# Designing a minibinder for a Cytophagia plasmid stabilization system protein

The target is a plasmid stabilization system protein from Cytophagia, possibly a single domain of it.

Target sequence: MTKRATSSYSSIREYISNRFGETVARAFEQRVVDFLDLLENFPEIGSMEVPEKQIQGFQITKQTRVFYRIKGERIIILVFFDVRQDPKRKPK

Starting binder: QSEDSYIALFYELLEVADEQLEELGVSTDSAEVKKSLKNFLLKEAAKLSGLPGTLATVYDVFVNLSDEKIEKLISVIVKKFIKANQ

Predicted structure:
Amino acid sequence: MTKRATSSYSSIREYISNRFGETVARAFEQRVVDFLDLLENFPEIGSMEVPEKQIQGFQITKQTRVFYRIKGERIIILVFFDVRQDPKRKPK
Amino acid sequence: QSEDSYIALFYELLEVADEQLEELGVSTDSAEVKKSLKNFLLKEAAKLSGLPGTLATVYDVFVNLSDEKIEKLISVIVKKFIKANQ
């Protein structure tokens, strides 16, 4: 995982834990683990977002989407994006 | 789905920039550096295009460039970023 993917994941998990409690945060964490396991065997499971760069997105929950790039045999997790923390409402 | 496309490409470009900064000895671990780099990329895309500094503008500037041209253009932007923050 990239540093930005790690940071965004941690921010989202912290948000969920603070607002909805640790049980819900652990469920979110498990969905991420399950996605990463699934991705290992089925790299193209997500929706194609940027065909020119082989960047895909996958819906972790109703609110959280992960973006990743397939580069040869490697999968690069770019960021976890949560609509509740959408930066377009604050900075451009 | 164009909003997701804009976000997805933006974070790929930030990954290229983060890698180049790390190679030049600039840590990308701090929230301040991460935020500053996001804002700087938006500004530079605006300068290159003459358009407002938005995710859509960044997408328009970079989406059709080859990986090699992206690396070269991001290299120019990263060096400007380092100089601006000295």

All structures and shifts in binding described here come from computation, not measurement.

## Where binder helix 1 meets the target

Trial 1. Binder D18, in helix 1, rests against target R4 and forms a salt bridge with it. What does D18→E do?

Result: Predicted binding is sharply reduced, and the binder cannot be placed reliably. The charge is the same, so side-chain length probably matters. The starting design remains the baseline, the best design so far.

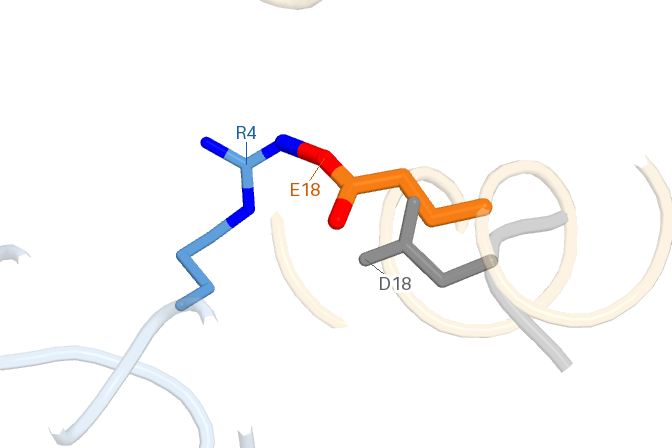
D18→E beside target R4, with the old side chain gray, the new one orange and the target blue. Dashes in these pictures mark polar contacts in a single prediction; some don't hold up in repeat predictions, and the text doesn't count them.

Trial 2. Binder A8, in helix 1, sits against target F67. How does A8→V fare?

Result: The change is computed to be highly unfavorable, with no dependable binding position. A branched side chain may not fit this close to the target's strands.

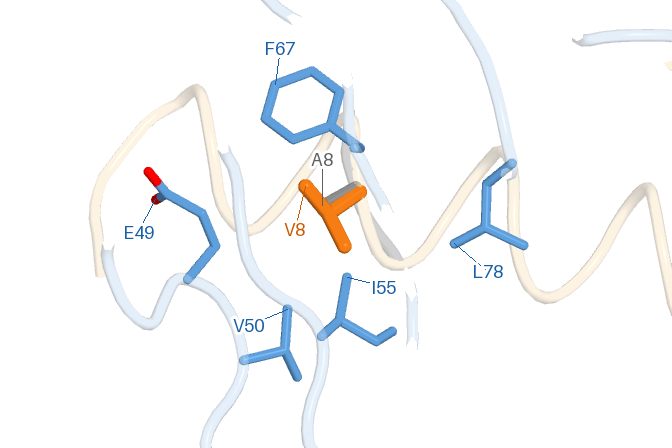
A8→V overlaid on the earlier pose, near target V50, I55 and F67.

Trial 3. Binder S5, in helix 1, hydrogen-bonds to the backbone of target E49. What follows from S5→Y?

Result: The variant is less likely to bind, by the model, and its placement is uncertain. Bulky tyrosine probably cannot reproduce serine's close-range bond.

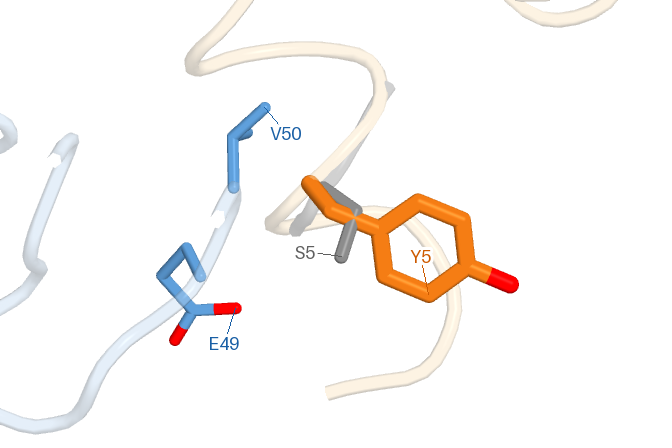
S5→Y beside target E49 and V50.

## Around target R4

Trial 4. Binder K34, in helix 2, lies against target R4 and makes a backbone hydrogen bond to it. What happens with K34→Q?

Result: The modelled interface improves, and this becomes the baseline. Glutamine keeps both contacts, while binder E3 gains a salt bridge to target K90 and binder D4 settles against target R65. Removing a positive charge near the target's arginine may explain the gain.

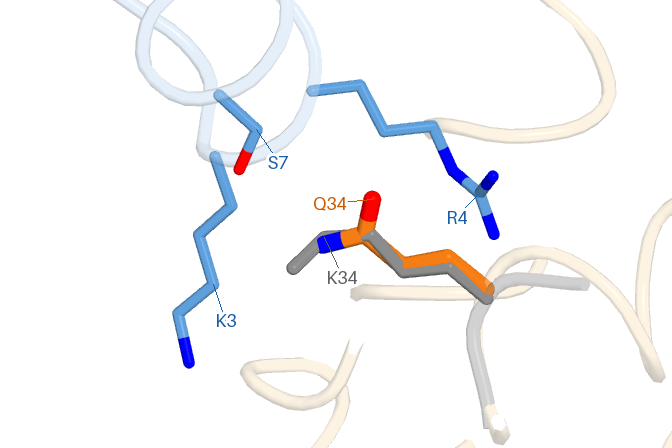
K34→Q with target K3, R4 and S7.

Trial 5. Binder L14, in helix 1, also presses against target R4. What is the effect of L14→W?

Result: A much weaker binder is expected. Tryptophan still touches the arginine and hydrogen bonds appear nearby, but the new packing against target K90 and R65 disappears, along with the K90 salt bridge. The large ring may shift the helix.

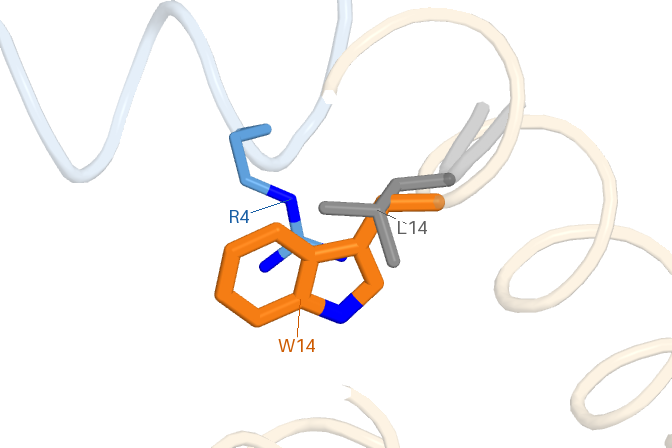
L14→W against target R4.

## The target's K53 and R69 patch

Trial 6. Binder D67, in helix 4, forms salt bridges with target K53 and R69. How does D67→E compare?

Result: The modelled interface deteriorates greatly. Glutamate pairs with target R69 and K71, and binder E3 loses target K90. The shorter acid seems better placed to hold target K53.

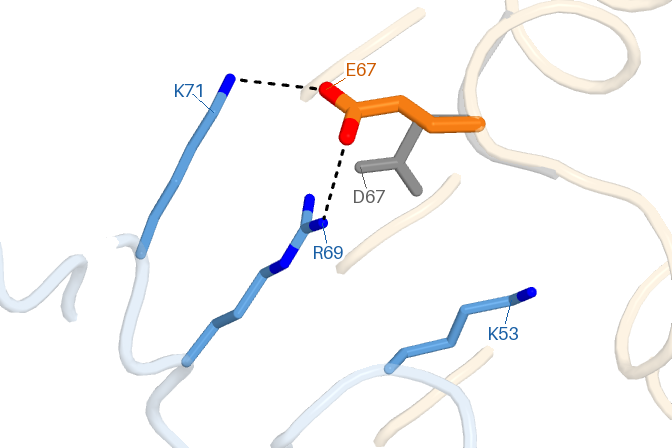
D67→E among target K53, R69 and K71.

Trial 7. Binder E12, in helix 1, touches target I55 and forms a salt bridge with R69. What does E12→Y bring?

Result: Predicted binding is essentially unchanged, so the baseline stays. Tyrosine lies against target K53, I55 and R69, and nearby binder residues reach target V50 and L78. This packing may offset the lost salt bridges to target R69 and K90.

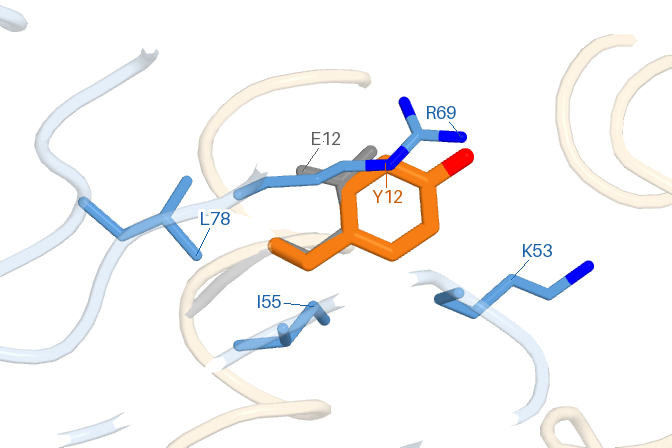
E12→Y with target K53, I55, R69 and L78.

## From target R4 across to K53

Trial 8. Binder L37, in helix 2, only grazes target R4. What comes of L37→V?

Result: The change is computed to be favorable and joins Q34 in the baseline. Valine makes just as little contact, and binder E3 loses target K90, so the contacts do not explain the gain.

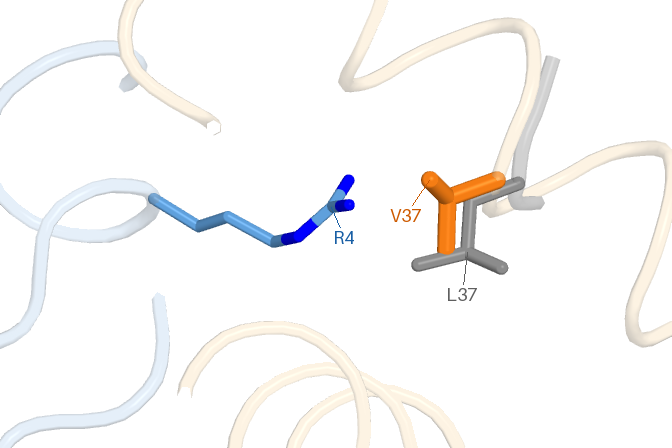
L37→V near target R4.

Trial 9. Binder Y11, in helix 1, rests on target R4 and V79, while binder loop residue L65 makes a backbone hydrogen bond to target K53. What about Y11→W + L65→D?

Result: Predicted binding is reduced. Both new residues keep those contacts, leaving the cause, and the change responsible, unclear.

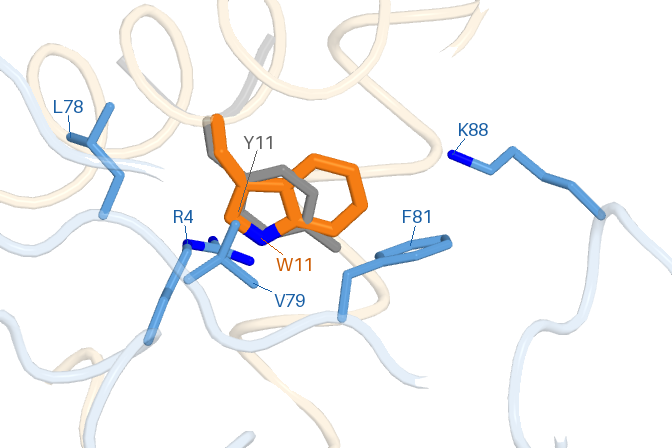
Y11→W with target R4, V79 and F81.

Trial 10. Binder E15, in helix 1, touches target T2, and binder D67 bridges target K53 and R69. How does E15→L + D67→Q fare?

Result: The pair is far less likely to bind, by the model. Leucine adds contact with target L78, but glutamine loses both salt bridges, and binder Y59 leaves target V50. The lost bridges are a plausible cause, though neither change is tested alone.

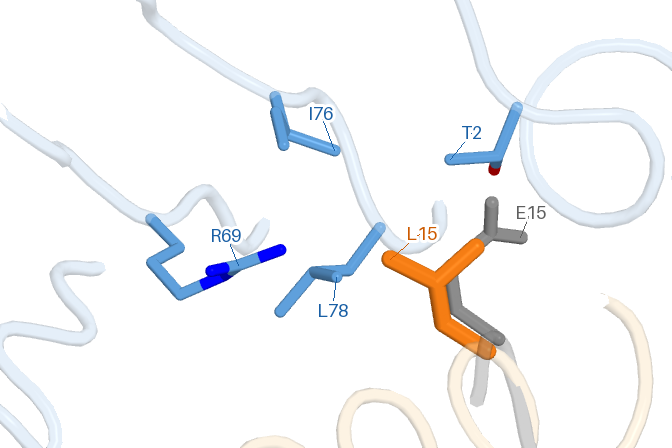
E15→L near target T2, R69, I76 and L78.

Trial 11. Binder K38, in helix 2, has only marginal contact with target R4. What does the charge reversal K38→E do?

Result: The modelled interface holds about level, and the change is not kept. Glutamate forms a salt bridge with target R4, perhaps offset by binder D29 losing its packing against target K3.

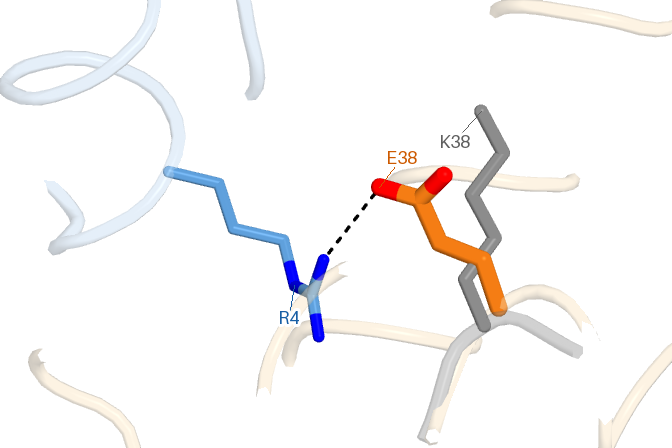
K38→E beside target R4.

Trial 12. Binder loop residue S66 just brushes target K53. What follows from S66→Q?

Result: Predicted binding stays about the same, and the baseline keeps serine. Glutamine scarcely reaches the lysine either, suggesting a peripheral position.

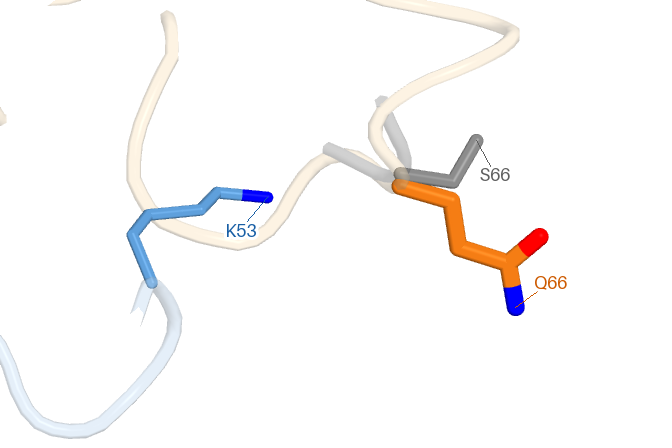
S66→Q near target K53.

## Binder helix 1 and its neighbors

Trial 13. Binder A8 contacts target F67, and binder L14 contacts target R4. What happens with A8→L + L14→M?

Result: The combination is computed to be very unfavorable, and no reliable complex emerges. Crowding at binder position 8 would agree with trial 2, although methionine may contribute.

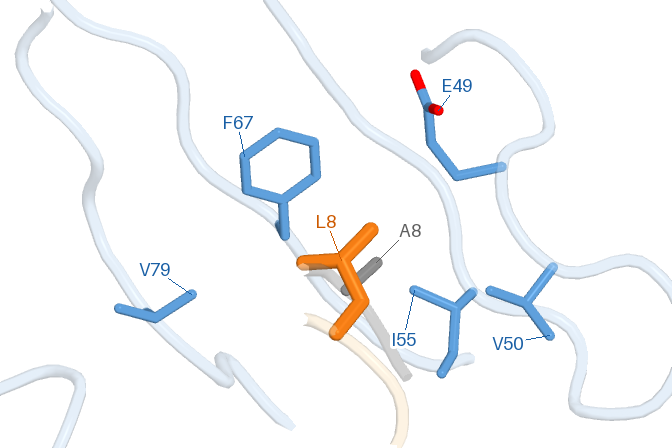
A8→L among target V50, I55, F67 and V79.

Trial 14. Binder Q1, at the chain's tip, has no stable target contact. Binder D4, in helix 1, touches target F67 and forms a salt bridge with R65, but sits near the target's negative E49. What does Q1→P + D4→N do?

Result: A stronger binder is expected, and both changes enter the baseline. Asparagine rests against target E49 and F67 without the salt bridge, and binder S5's hydrogen bond drops out in this comparison. Relief of charge repulsion may outweigh these losses, though proline's share cannot be separated.

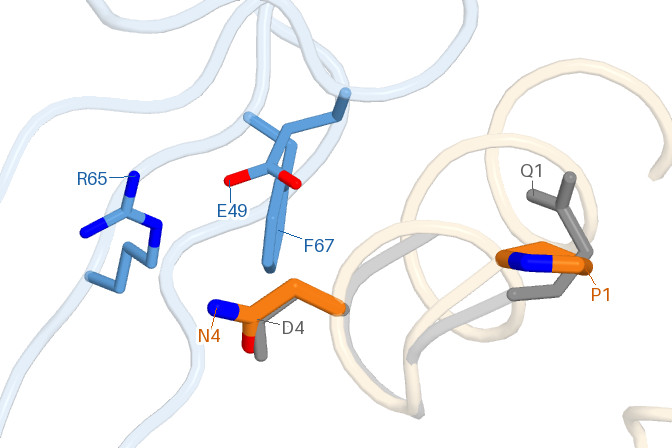
Q1→P + D4→N with target E49, R65 and F67.

Trial 15. Binder Y11 lies against target R4 and V79, while binder loop residue T28 hardly meets target K3. How does Y11→K + T28→S compare?

Result: Predicted binding is greatly reduced, with no trustworthy placement. Trading an aromatic ring for a positive charge near target R4 is the likelier cause, but it is not isolated.

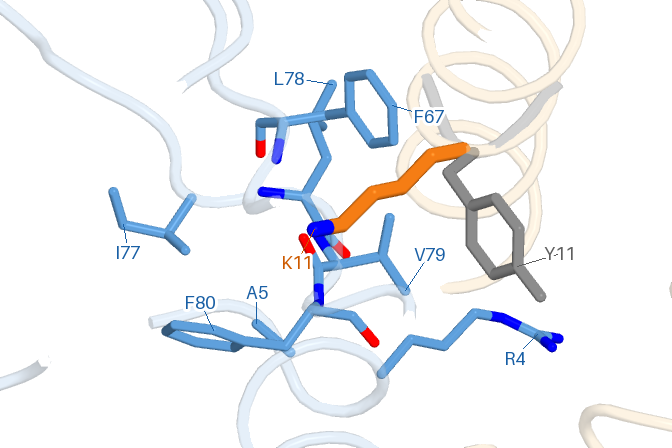
Y11→K overlaid on the earlier pose, near target R4, F67 and V79.

Trial 16. Binder L14 and Q34 both contact target R4, and Q34 also hydrogen-bonds to target S7. What comes of L14→E + Q34→R?

Result: The modelled interface deteriorates severely. Glutamate gains a salt bridge to target R4, but the new arginine puts a like charge beside it. Binder Y11 and D29 lose their packing on target R4 and K3, respectively. Repulsion, the loss of a nonpolar side chain, or both may be responsible.

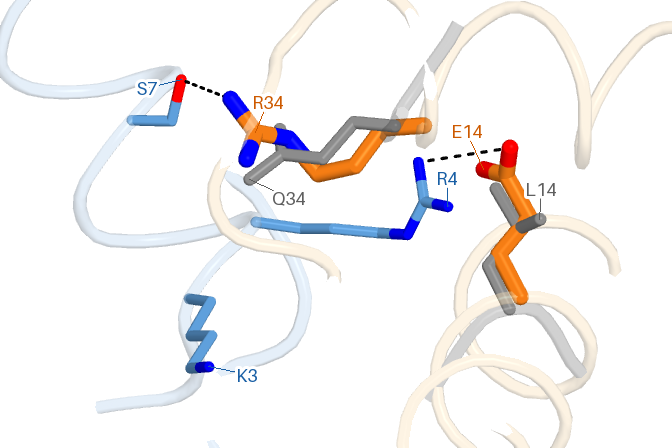
L14→E + Q34→R with target K3, R4 and S7.

Trial 17. Binder N4 touches target E49 and F67, and binder E15 touches target T2. What is the effect of N4→D + E15→Y?

Result: Predicted binding is roughly unchanged, and the baseline stands. Aspartate restores both the salt bridge to target R65 and the like charge near E49, and binder S5's hydrogen bond returns. Tyrosine adds contact with target I76 and a hydrogen bond to R74, while binder D18 loses packing on target R4. Gains and losses may cancel.

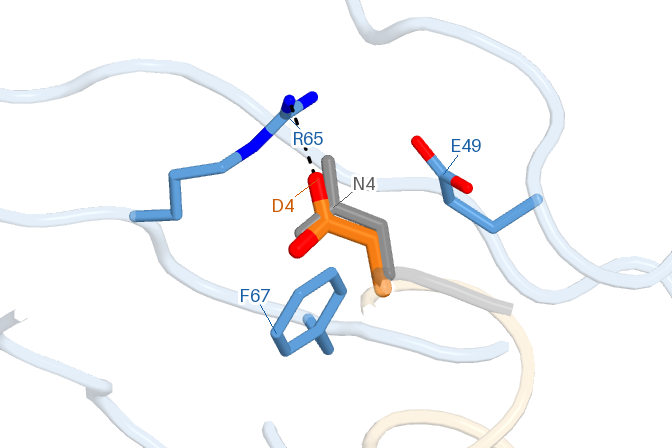
N4→D beside target E49, R65 and F67.

## The whole interface

The best design is that of trial 14, carrying Q1→P + D4→N + K34→Q + L37→V. It is expected to be a much stronger binder than the start. Its interface is modelled with confidence, and this final model does include the bond from binder S5 to target E49.

Final binder: PSENSYIALFYELLEVADEQLEELGVSTDSAEVQKSVKNFLLKEAAKLSGLPGTLATVYDVFVNLSDEKIEKLISVIVKKFIKANQ

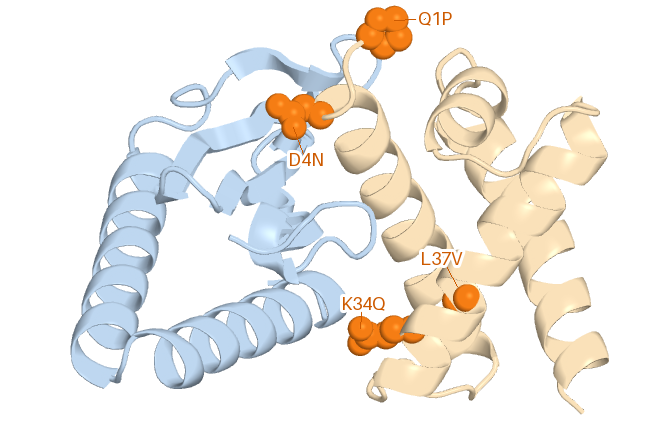
The final complex, with the target pale blue, the binder pale orange and side chains that differ from the start as orange spheres.

## What this target wants from a binder

Around target K3 and R4, the predictions favor acidic and uncharged partners: a short acid at binder position 18, leucine at 14, tyrosine at 11 and neutral glutamine at 34, with binder E22 and D29 pairing with target K3. Valine is preferred to leucine at binder position 37, for no evident reason.

Along the target's strands, they favor small binder residues: alanine at 8 against target F67 and serine at 5 by target E49. Aspartate at binder position 67 suits target K53 and R69, while position 12 accepts glutamate or tyrosine. Asparagine at binder position 4 is favored together with proline at 1.

The predictions argue against extra bulk at binder positions 5, 8 and 14, longer acids at 18 and 67, and probably positive charges close against target R4. An added salt bridge does not by itself ensure better predicted binding.